The target was a DUF4351 domain-containing protein from Halanaerobium saccharolyticum.

Target sequence: MREEGKLAGKKEGIREGFLDGRKEGKKEELIETIVRLTTKKLEINSLSPKLEEKLDNTELRTLKIIRDNLLTIESLEDLEEYLN

Starting nanobody sequence: QVQLVETGGGLVQAGGSLRLSCATSGFTVSTHIMGWYRQAPGKERELVASILVKGKPYYADSVKGRFTISRDNAKNTISLEMNSLKPDDTAVYYCNILTNDPDDPDNWGQGTQVTVSS

This is the structural model for those sequences.
């Protein structure tokens, strides 16, 4: 009983770690895309470290919304409205 | 229990004007990025205007100078003033929160039909 529960917990932990890894990879790829497109559109070399930290702490669903609404982003202040 | 109800559509001659209204409930418009979208038959829904929390508007190139988005925080509404209407503006118009999932049908109201005759 305890041995089976311990094994089931280990399997669930490994599965959660794998899914988290895929989610982090998608998140990192999307952040890189947002940074590249935003900096190109705004004609700047890079985002500030503070703003990149905010993007790193932003969930994947919100990052997808930012990507889909890049046309409305005409300044860094506009981008920050999505990050709150 | 978020609700979005679009009104103000109708049939209008080219060159005419209409004012659309978006009555909202279940959230506060002043703390959300809001937008007006339109969908013509056989076309994808497109953003035509939006307004940021700080009040800065955005307009698609096709409507710039003719359409004005506004927000009334006391009434919890947003509006779209449409001037110099063209037949190409014919569509069903929808309001929404820009950060909503656009693929969730529950996030969209019924819209309001705008028909511009030549």
């Amino acid at each position: 009983m305890r041995e089976e529960g311990k094994l089931a917990g280990k399997k669930e932990g490994i599965r959660e770690g794998f899914l988290d890894g895929r989610k982090e990879g998608k998140k990192e790829e999307l952040i890189e895309t947002i940074v590249r497109l935003t900096t190109k559109k705004l004609e700047i070399n890079s985002l500030s470290p503070k703003l990149e930290e905010k993007l790193d702490n932003t969930e994947l669903r919100t990052l997808k919304i930012i990507r889909d609404n890049l046309l409305t982003i005409e300044s860094l202040e506009d981008l920050e409205e999505y990050l709150n | 229990q978020v609700q979005l109800v679009e009104t103000g559509g109708g049939l209008v001659q080219a060159g005419g004007s209409l004012r659309l209204s978006c009555a909202t409930s279940g959230f506060t418009v002043s703390t959300h990025i809001m937008g007006w979208y339109r969908q013509a038959p056989g076309k994808e829904r497109e953003l035509v205007a939006s307004i940021l929390v700080k009040g800065k508007p955005y307009y698609a190139d096709s409507v710039k100078g003719r359409f004005t988005i506004s927000r009334d925080n006391a009434k919890n509404t947003i509006s779209l003033e449409m001037n110099s209407l063209k037949p190409d503006d014919t569509a069903v118009y929808y309001c929404n929160i820009l950060t909503n999932d656009p693929d969730d049908p529950d996030n969209w109201g019924q819209g309001t039909q705008v028909t511009v005759s030549s």

All structures and binding outcomes here are a computer model's predictions, not laboratory measurements.

## Design 1: Ile33 to Pro

The first substitution changed the binder's Ile33 to Pro. The isoleucine sat in CDR1, the first binding loop, against the target's Glu81 and Tyr82.

The change was predicted to weaken binding, and the model could not place the nanobody reliably. Proline's short ring may have reached the target less well or strained the backbone. The starting design remained the running best.

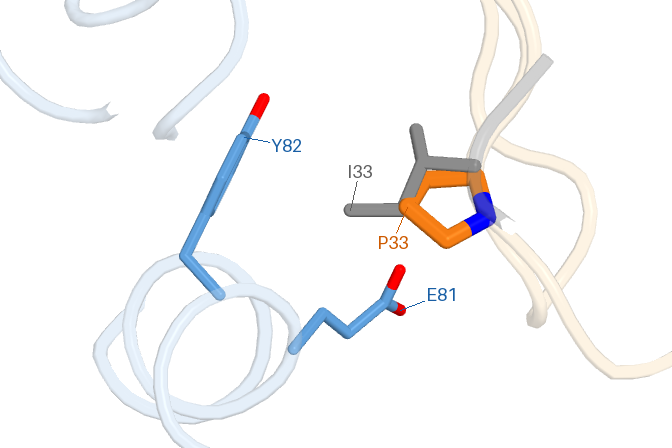
Ile33 to Pro, with the old side chain in gray, the new one in orange and the target's Glu81 and Tyr82 in blue. In every panel, a dashed line is a polar contact in that particular model; the description keeps to bonds found in a majority of the models.

## Design 2: Leu52 to Pro, Tyr58 to Thr

Two CDR2 substitutions came together, Leu52 to Pro and Tyr58 to Thr. The leucine had rested on the target's Asp78 and Glu81, the tyrosine on its Leu71 and Thr72.

Predicted binding weakened sharply, leaving no dependable model of the complex. Both replacements were smaller and may have covered less of the target, but their effects could not be separated here.

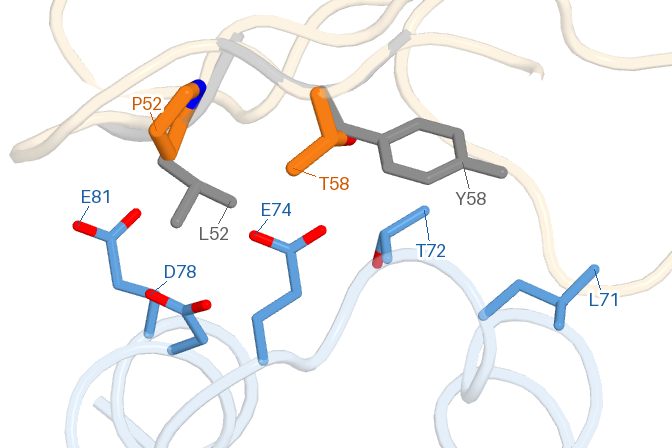
Leu52 to Pro and Tyr58 to Thr, overlaid on the earlier pose near target residues Leu71, Thr72, Asp78 and Glu81.

## Design 3: Leu52 to Pro

Next, Leu52 to Pro was tried alone, replacing the side chain that met the target's Asp78 and Glu81.

This was enough to weaken predicted binding greatly, and the nanobody's position was again uncertain. Lost packing or a distorted CDR2 backbone could explain it. The proline could therefore account for the previous result, though that did not show Thr58 to be harmless.

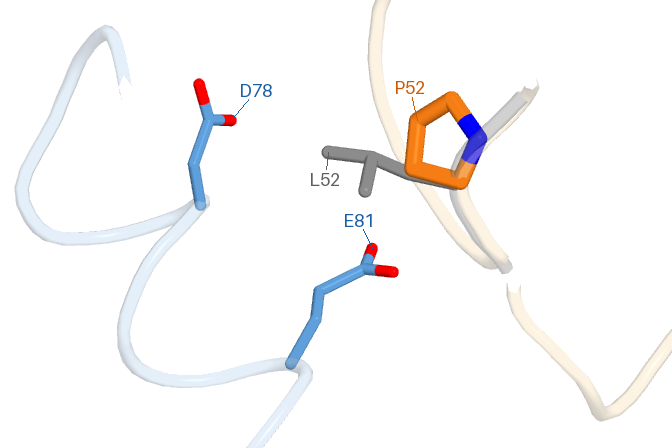
Leu52 to Pro, overlaid on the earlier pose beside the target's Asp78 and Glu81.

## Design 4: Ser50 to Phe, Val53 to Gln

This design paired Ser50 to Phe with Val53 to Gln in CDR2. The serine had only grazed the target's Thr72, while the valine had made a backbone hydrogen bond to its Glu81.

The pair was predicted to weaken binding severely. With no trustworthy structure, the cause stayed open: the bulky phenylalanine may have crowded its neighbors, or glutamine may have unsettled the loop.

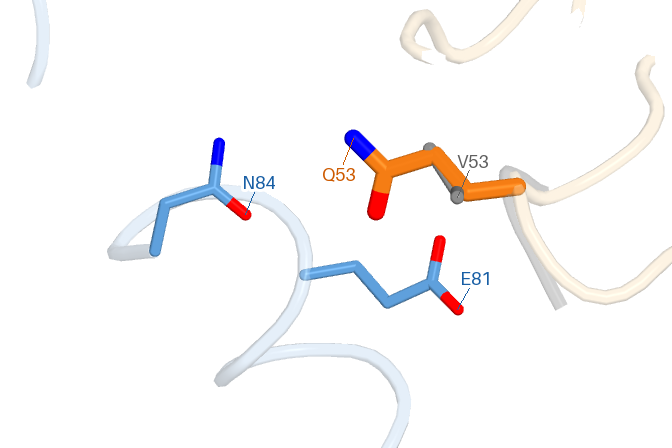
Val53 to Gln, overlaid on the earlier pose with the target's Glu81 and Asn84.

## Design 5: Val53 to Pro

Changing Val53 to Pro altered only the CDR2 residue whose backbone bonded to the target's Glu81.

Binding was predicted to be far weaker, and no convincing arrangement emerged. Proline lacks the backbone NH that other residues can offer to a carboxylate, so it plausibly removed that hydrogen bond.

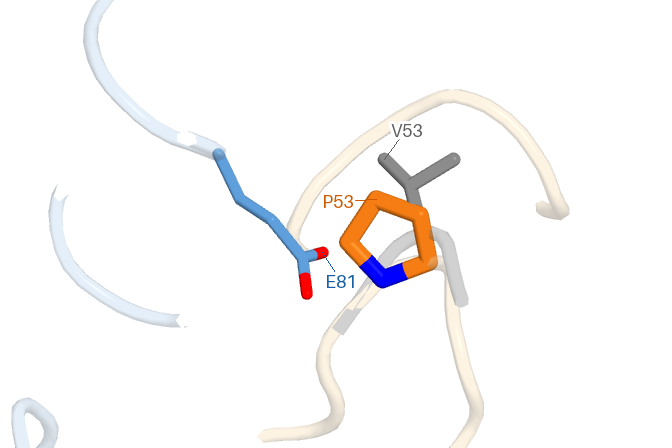
Val53 to Pro beside the target's Glu81.

## Design 6: Tyr58 to Arg

The substitution of Tyr58 to Arg replaced the CDR2 ring lying against the target's Leu71 and Thr72.

It weakened predicted binding and left the new contacts unresolved. A flexible, charged chain was probably a poorer partner than a flat ring for the nonpolar parts of leucine and threonine.

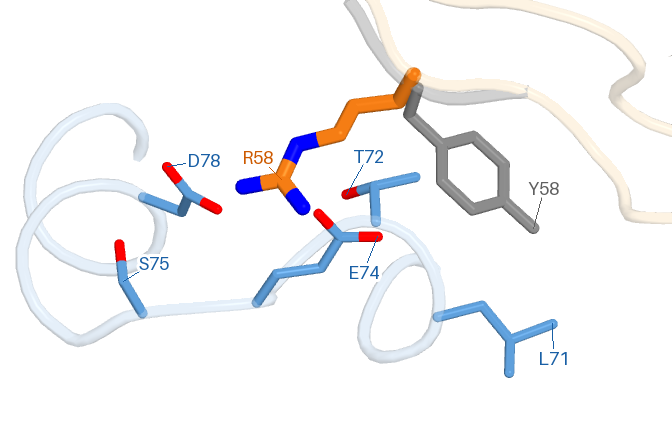
Tyr58 to Arg, overlaid on the earlier pose near the target's Leu71, Thr72 and Glu74.

## Design 7: Lys56 to Asn

Also in CDR2, Lys56 to Asn exchanged a residue that formed salt bridges with the target's Glu74 and Asp78.

The model predicted weaker binding and could not settle on a placement. Asparagine is shorter and neutral, so it likely lacked both the reach and the charge to engage this acidic pair.

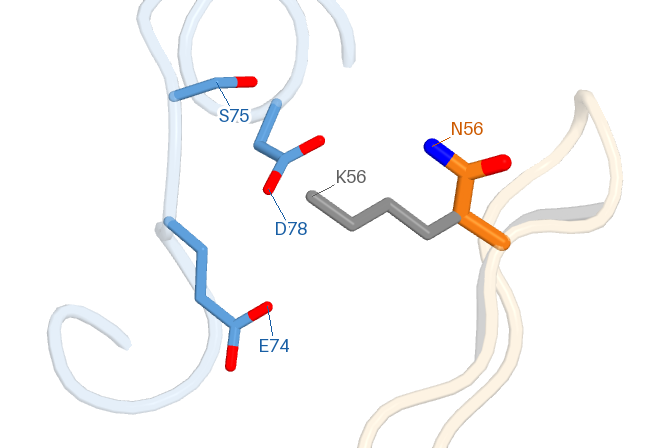
Lys56 to Asn, overlaid on the earlier pose by the target's Glu74, Ser75 and Asp78.

## Design 8: Leu52 to Val, Tyr58 to Pro

Leu52 to Val and Tyr58 to Pro revisited two CDR2 contacts, the first with the target's Asp78 and Glu81 and the second with its Leu71 and Thr72.

Together they were predicted to weaken binding greatly, with no reliable complex to inspect. Valine's shorter reach, the missing aromatic ring and proline's backbone constraint could each have contributed.

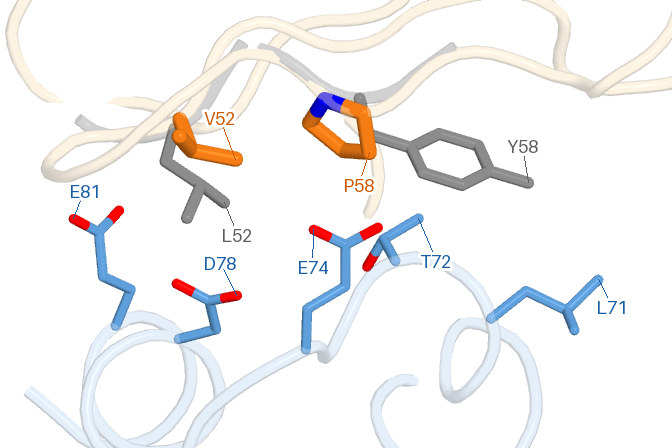
Leu52 to Val and Tyr58 to Pro, overlaid on the earlier pose near target residues Leu71, Thr72, Asp78 and Glu81.

## Design 9: Thr99 to Ser

In CDR3, Thr99 to Ser took a methyl group from a residue nestled against the target's Ile65 and Tyr82.

Predicted binding weakened, and the pose became uncertain. Since serine keeps the hydroxyl, the methyl group probably mattered, either by touching those hydrophobic side chains or by steadying the loop.

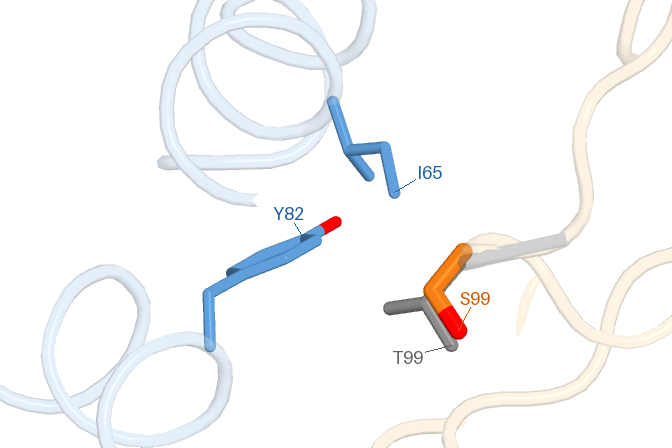
Thr99 to Ser, overlaid on the earlier pose beside the target's Ile65 and Tyr82.

## Design 10: Ile33 to Val

Back in CDR1, Ile33 to Val trimmed one carbon from the side chain touching the target's Glu81 and Tyr82.

The trim was predicted to weaken binding sharply, and the nanobody had no well-defined placement. As with proline here, reduced reach was a plausible cause, although the contacts did not explain so large a loss.

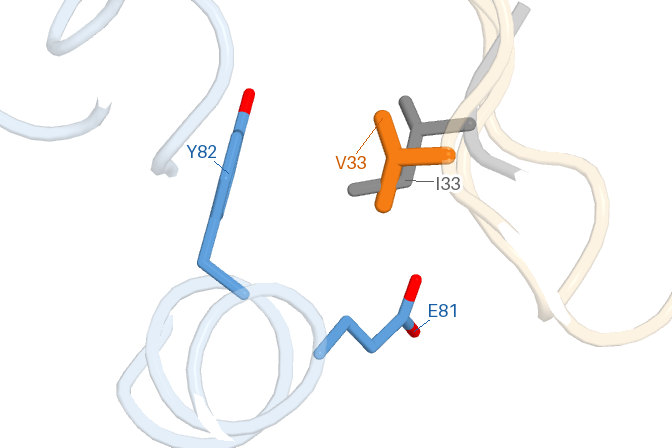
Ile33 to Val with the target's Glu81 and Tyr82.

## Design 11: Leu52 to Arg, Asn100 to Gln

This design combined Leu52 to Arg in CDR2 with Asn100 to Gln in CDR3. The leucine had leaned on the target's Asp78 and Glu81, and the asparagine had just brushed its Arg61.

Modelled binding was much weaker, with no credible pose. Arginine might seem a natural match for two acids, but it may have fitted poorly between them. The glutamine's share was unknown.

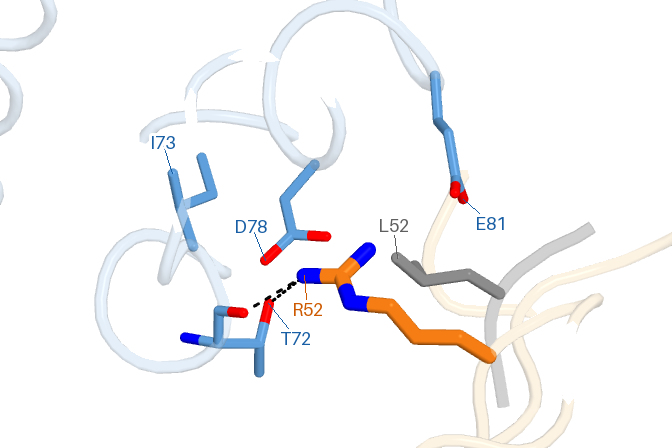
Leu52 to Arg among the target's Thr72, Ile73, Asp78 and Glu81.

## Design 12: Lys54 to Ser

Next came Lys54 to Ser in CDR2. The lysine had formed a salt bridge with the target's Asp78, and had both lain against its Glu81 and made a backbone hydrogen bond to it.

Predicted binding was essentially unchanged. Serine kept only the backbone bond, suggesting that the lysine side chain added little. The starting design was still the running best.

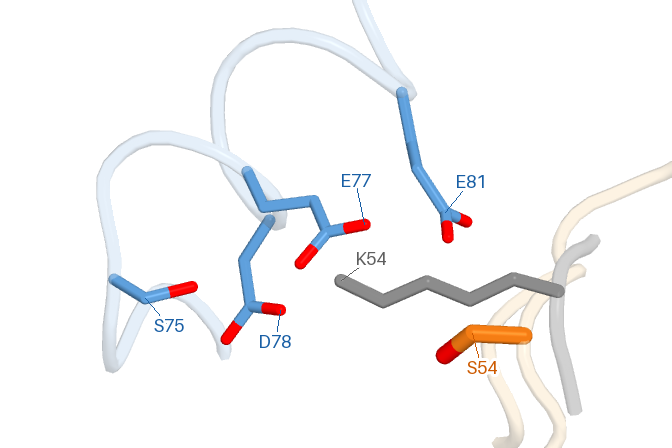
Lys54 to Ser near the target's Glu77, Asp78 and Glu81.

## Design 13: Val53 to Pro, Thr99 to Val

Val53 to Pro returned alongside Thr99 to Val. The original CDR2 valine had bonded through its backbone to the target's Glu81, and the CDR3 threonine had contacted the target's Ile65 and Tyr82.

The combination was predicted to weaken binding heavily, and its contacts could not be trusted. The proline alone had also caused a large loss, so little could be learned about valine at position 99.

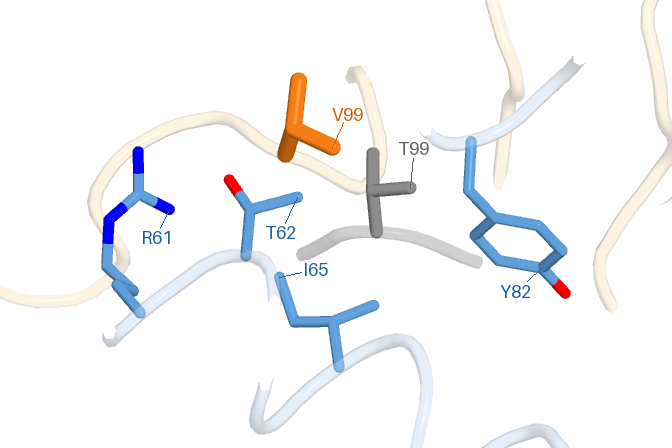
Thr99 to Val near the target's Arg61, Ile65 and Tyr82.

## Design 14: His32 to Lys, Leu52 to Tyr

His32 to Lys in CDR1 accompanied Leu52 to Tyr in CDR2. The histidine had no consistent contact with the target, whereas the leucine sat against target residues Asp78 and Glu81.

The pair was predicted to strengthen binding, and both substitutions entered the running best. Tyr52 kept leucine's contacts and extended to the target's Thr72 and Tyr82, pressing against and hydrogen bonding to both, with a further bond to the Thr72 backbone. Lys32 made no lasting contact. The tyrosine's ring and hydroxyl offered a plausible explanation, but neither substitution was tested alone.

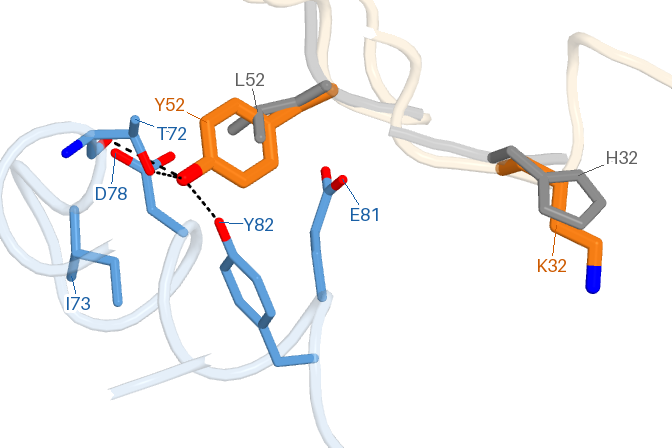
His32 to Lys and Leu52 to Tyr, with the target's Thr72, Asp78, Glu81 and Tyr82.

## Design 15: Ser50 to Val, Tyr58 to Phe

On that new background, Ser50 to Val and Tyr58 to Phe each removed a hydroxyl from CDR2. The serine had scarcely reached the target's Thr72, while the tyrosine had covered its Leu71 and Thr72.

Predicted binding strengthened greatly, making this the running best. Val50 now sat against Thr72, and Phe58 kept the old ring's contacts while adding the target's Glu74. Elsewhere, the binder's Leu98 lost contact with the target's Asn69. Together, the substitutions probably gave Thr72 a snugger, more hydrophobic surround.

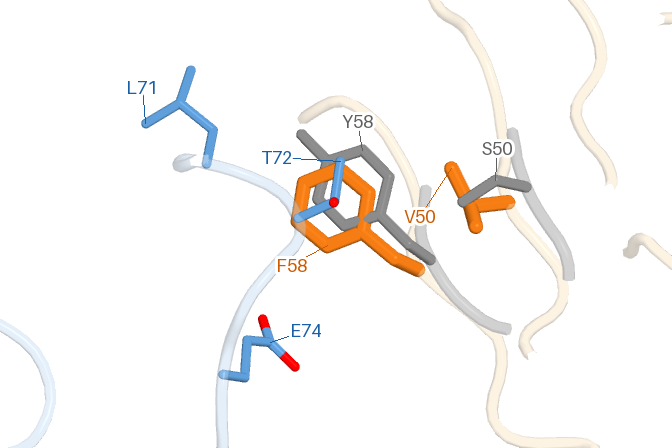
Ser50 to Val and Tyr58 to Phe by the target's Leu71, Thr72 and Glu74.

## Design 16: Lys56 to Arg

Lys56 to Arg changed the CDR2 residue that bridged the target's Glu74 and Asp78.

The model predicted stronger binding, and arginine joined the running best. It preserved both salt bridges, lay along Glu74 and hydrogen bonded to the backbone of the target's Thr72. The binder's Phe58 gave up its Glu74 contact, while Leu98 regained the target's Asn69. Arginine's broad guanidinium group likely helped by keeping the positive charge while reaching more partners.

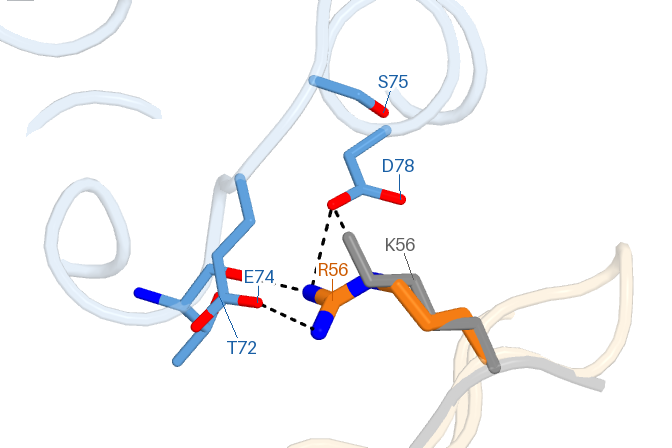
Lys56 to Arg with the target's Thr72, Glu74 and Asp78.

## Design 17: Tyr52 to Trp

Tyr52 to Trp enlarged the CDR2 ring that sat among the target's Thr72, Asp78, Glu81 and Tyr82. The tyrosine had also hydrogen bonded to Thr72 and Tyr82.

This was predicted to weaken binding drastically, so tyrosine stayed. Tryptophan touched the same residues but made none of those hydrogen bonds. The binder's Val50 and Arg56 also lost their hold on Thr72, and Arg56 no longer lay along the target's Glu74. A new salt bridge from Arg56 to the target's Glu77 and a restored contact between Phe58 and Glu74 did not compensate. The site apparently favored tyrosine's shape and hydroxyl over sheer bulk.

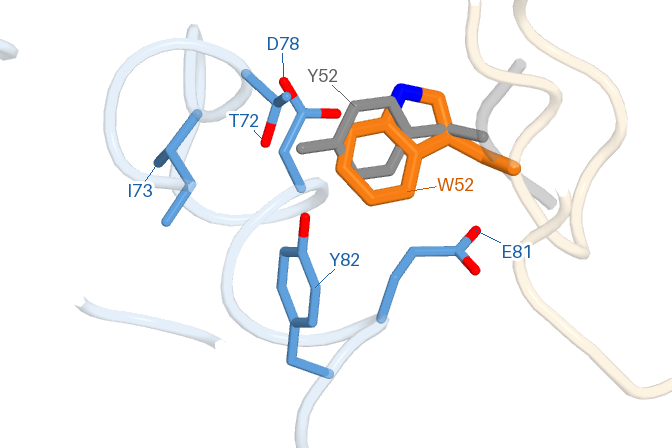
Tyr52 to Trp among the target's Thr72, Asp78, Glu81 and Tyr82.

## Design 18: Leu98 to Ile

In CDR3, Leu98 to Ile moved the branch point of a side chain touching the target's Asn69 and Tyr82.

Predicted binding held about level, and the running best kept leucine. Isoleucine retained only the Tyr82 contact, suggesting that the one with Asn69 contributed little.

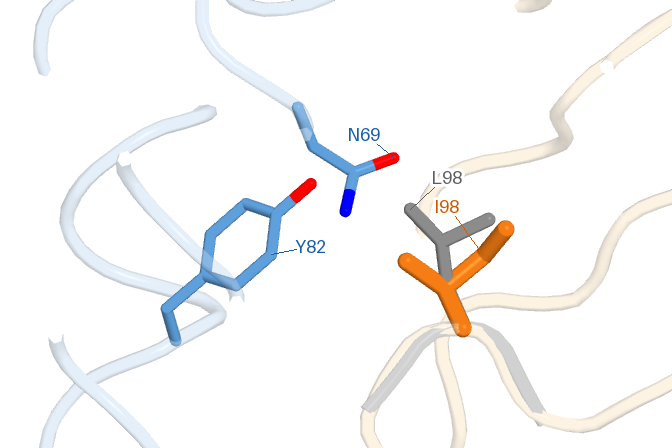
Leu98 to Ile beside the target's Asn69 and Tyr82.

## Design 19: Asp101 to Arg

Asp101 to Arg reversed the charge of a CDR3 residue in glancing contact with the target's Arg61.

The swap left predicted binding much the same and was not carried forward. The new arginine rested against Arg61, bringing two positive charges close. Added contact may have offset repulsion, or this position may simply have mattered little.

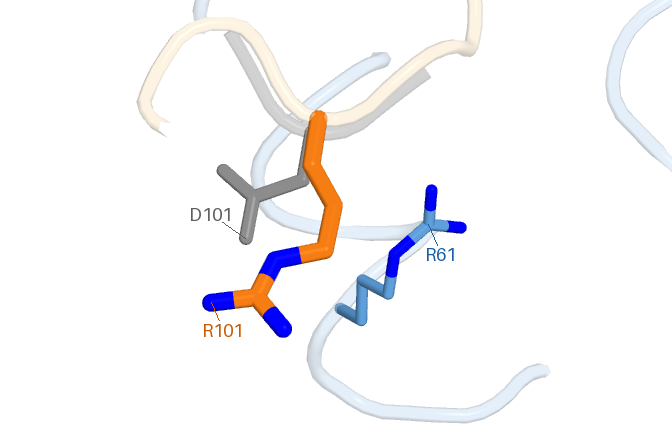
Asp101 to Arg next to the target's Arg61.

## What this target wants from a binder

The best overall was Design 16, carrying His32 to Lys, Ser50 to Val, Leu52 to Tyr, Lys56 to Arg and Tyr58 to Phe. It was predicted to bind far more strongly than the starting nanobody, with a confidently modelled interface.

Final sequence: QVQLVETGGGLVQAGGSLRLSCATSGFTVSTKIMGWYRQAPGKERELVAVIYVKGRPFYADSVKGRFTISRDNAKNTISLEMNSLKPDDTAVYYCNILTNDPDDPDNWGQGTQVTVSS

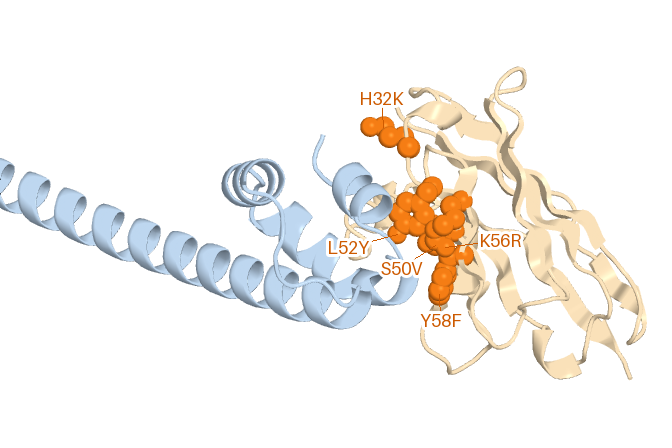
The whole final complex, with the target in pale blue, the binder in pale orange and the side chains that differ from the start as orange spheres.

The predictions favored an interface carried mainly by CDR2, gathered around the target's Thr72 and its acidic Glu74, Asp78 and Glu81. Binder position 52 did best with tyrosine, which combined packing with hydrogen bonds. Position 56 suited a long, positive side chain, with arginine ahead of lysine. A small hydrophobic valine at 50 and an aromatic phenylalanine at 58 were favored as a pair over the target's Leu71 and Thr72.

Around that core, the backbone at binder positions 53 and 54 held the target's Glu81. Lys54 ended up paired with the target's Glu77, though its charge had seemed dispensable in the starting design. The binder's Ile33, Leu98 and Thr99 gathered on the target's Tyr82, and Thr99 also made a backbone hydrogen bond to the target's Arg61. Binder position 98 tolerated isoleucine, and 101 tolerated a charge reversal.

The predictions argued against proline at binder positions 33, 52 and 53, against trimming Ile33 or Thr99, and against a short neutral residue at 56, arginine at 58 or tryptophan at 52. Acidic as this surface was, they favored positive charge only where it was well placed, supported by close packing and intact backbone hydrogen bonds.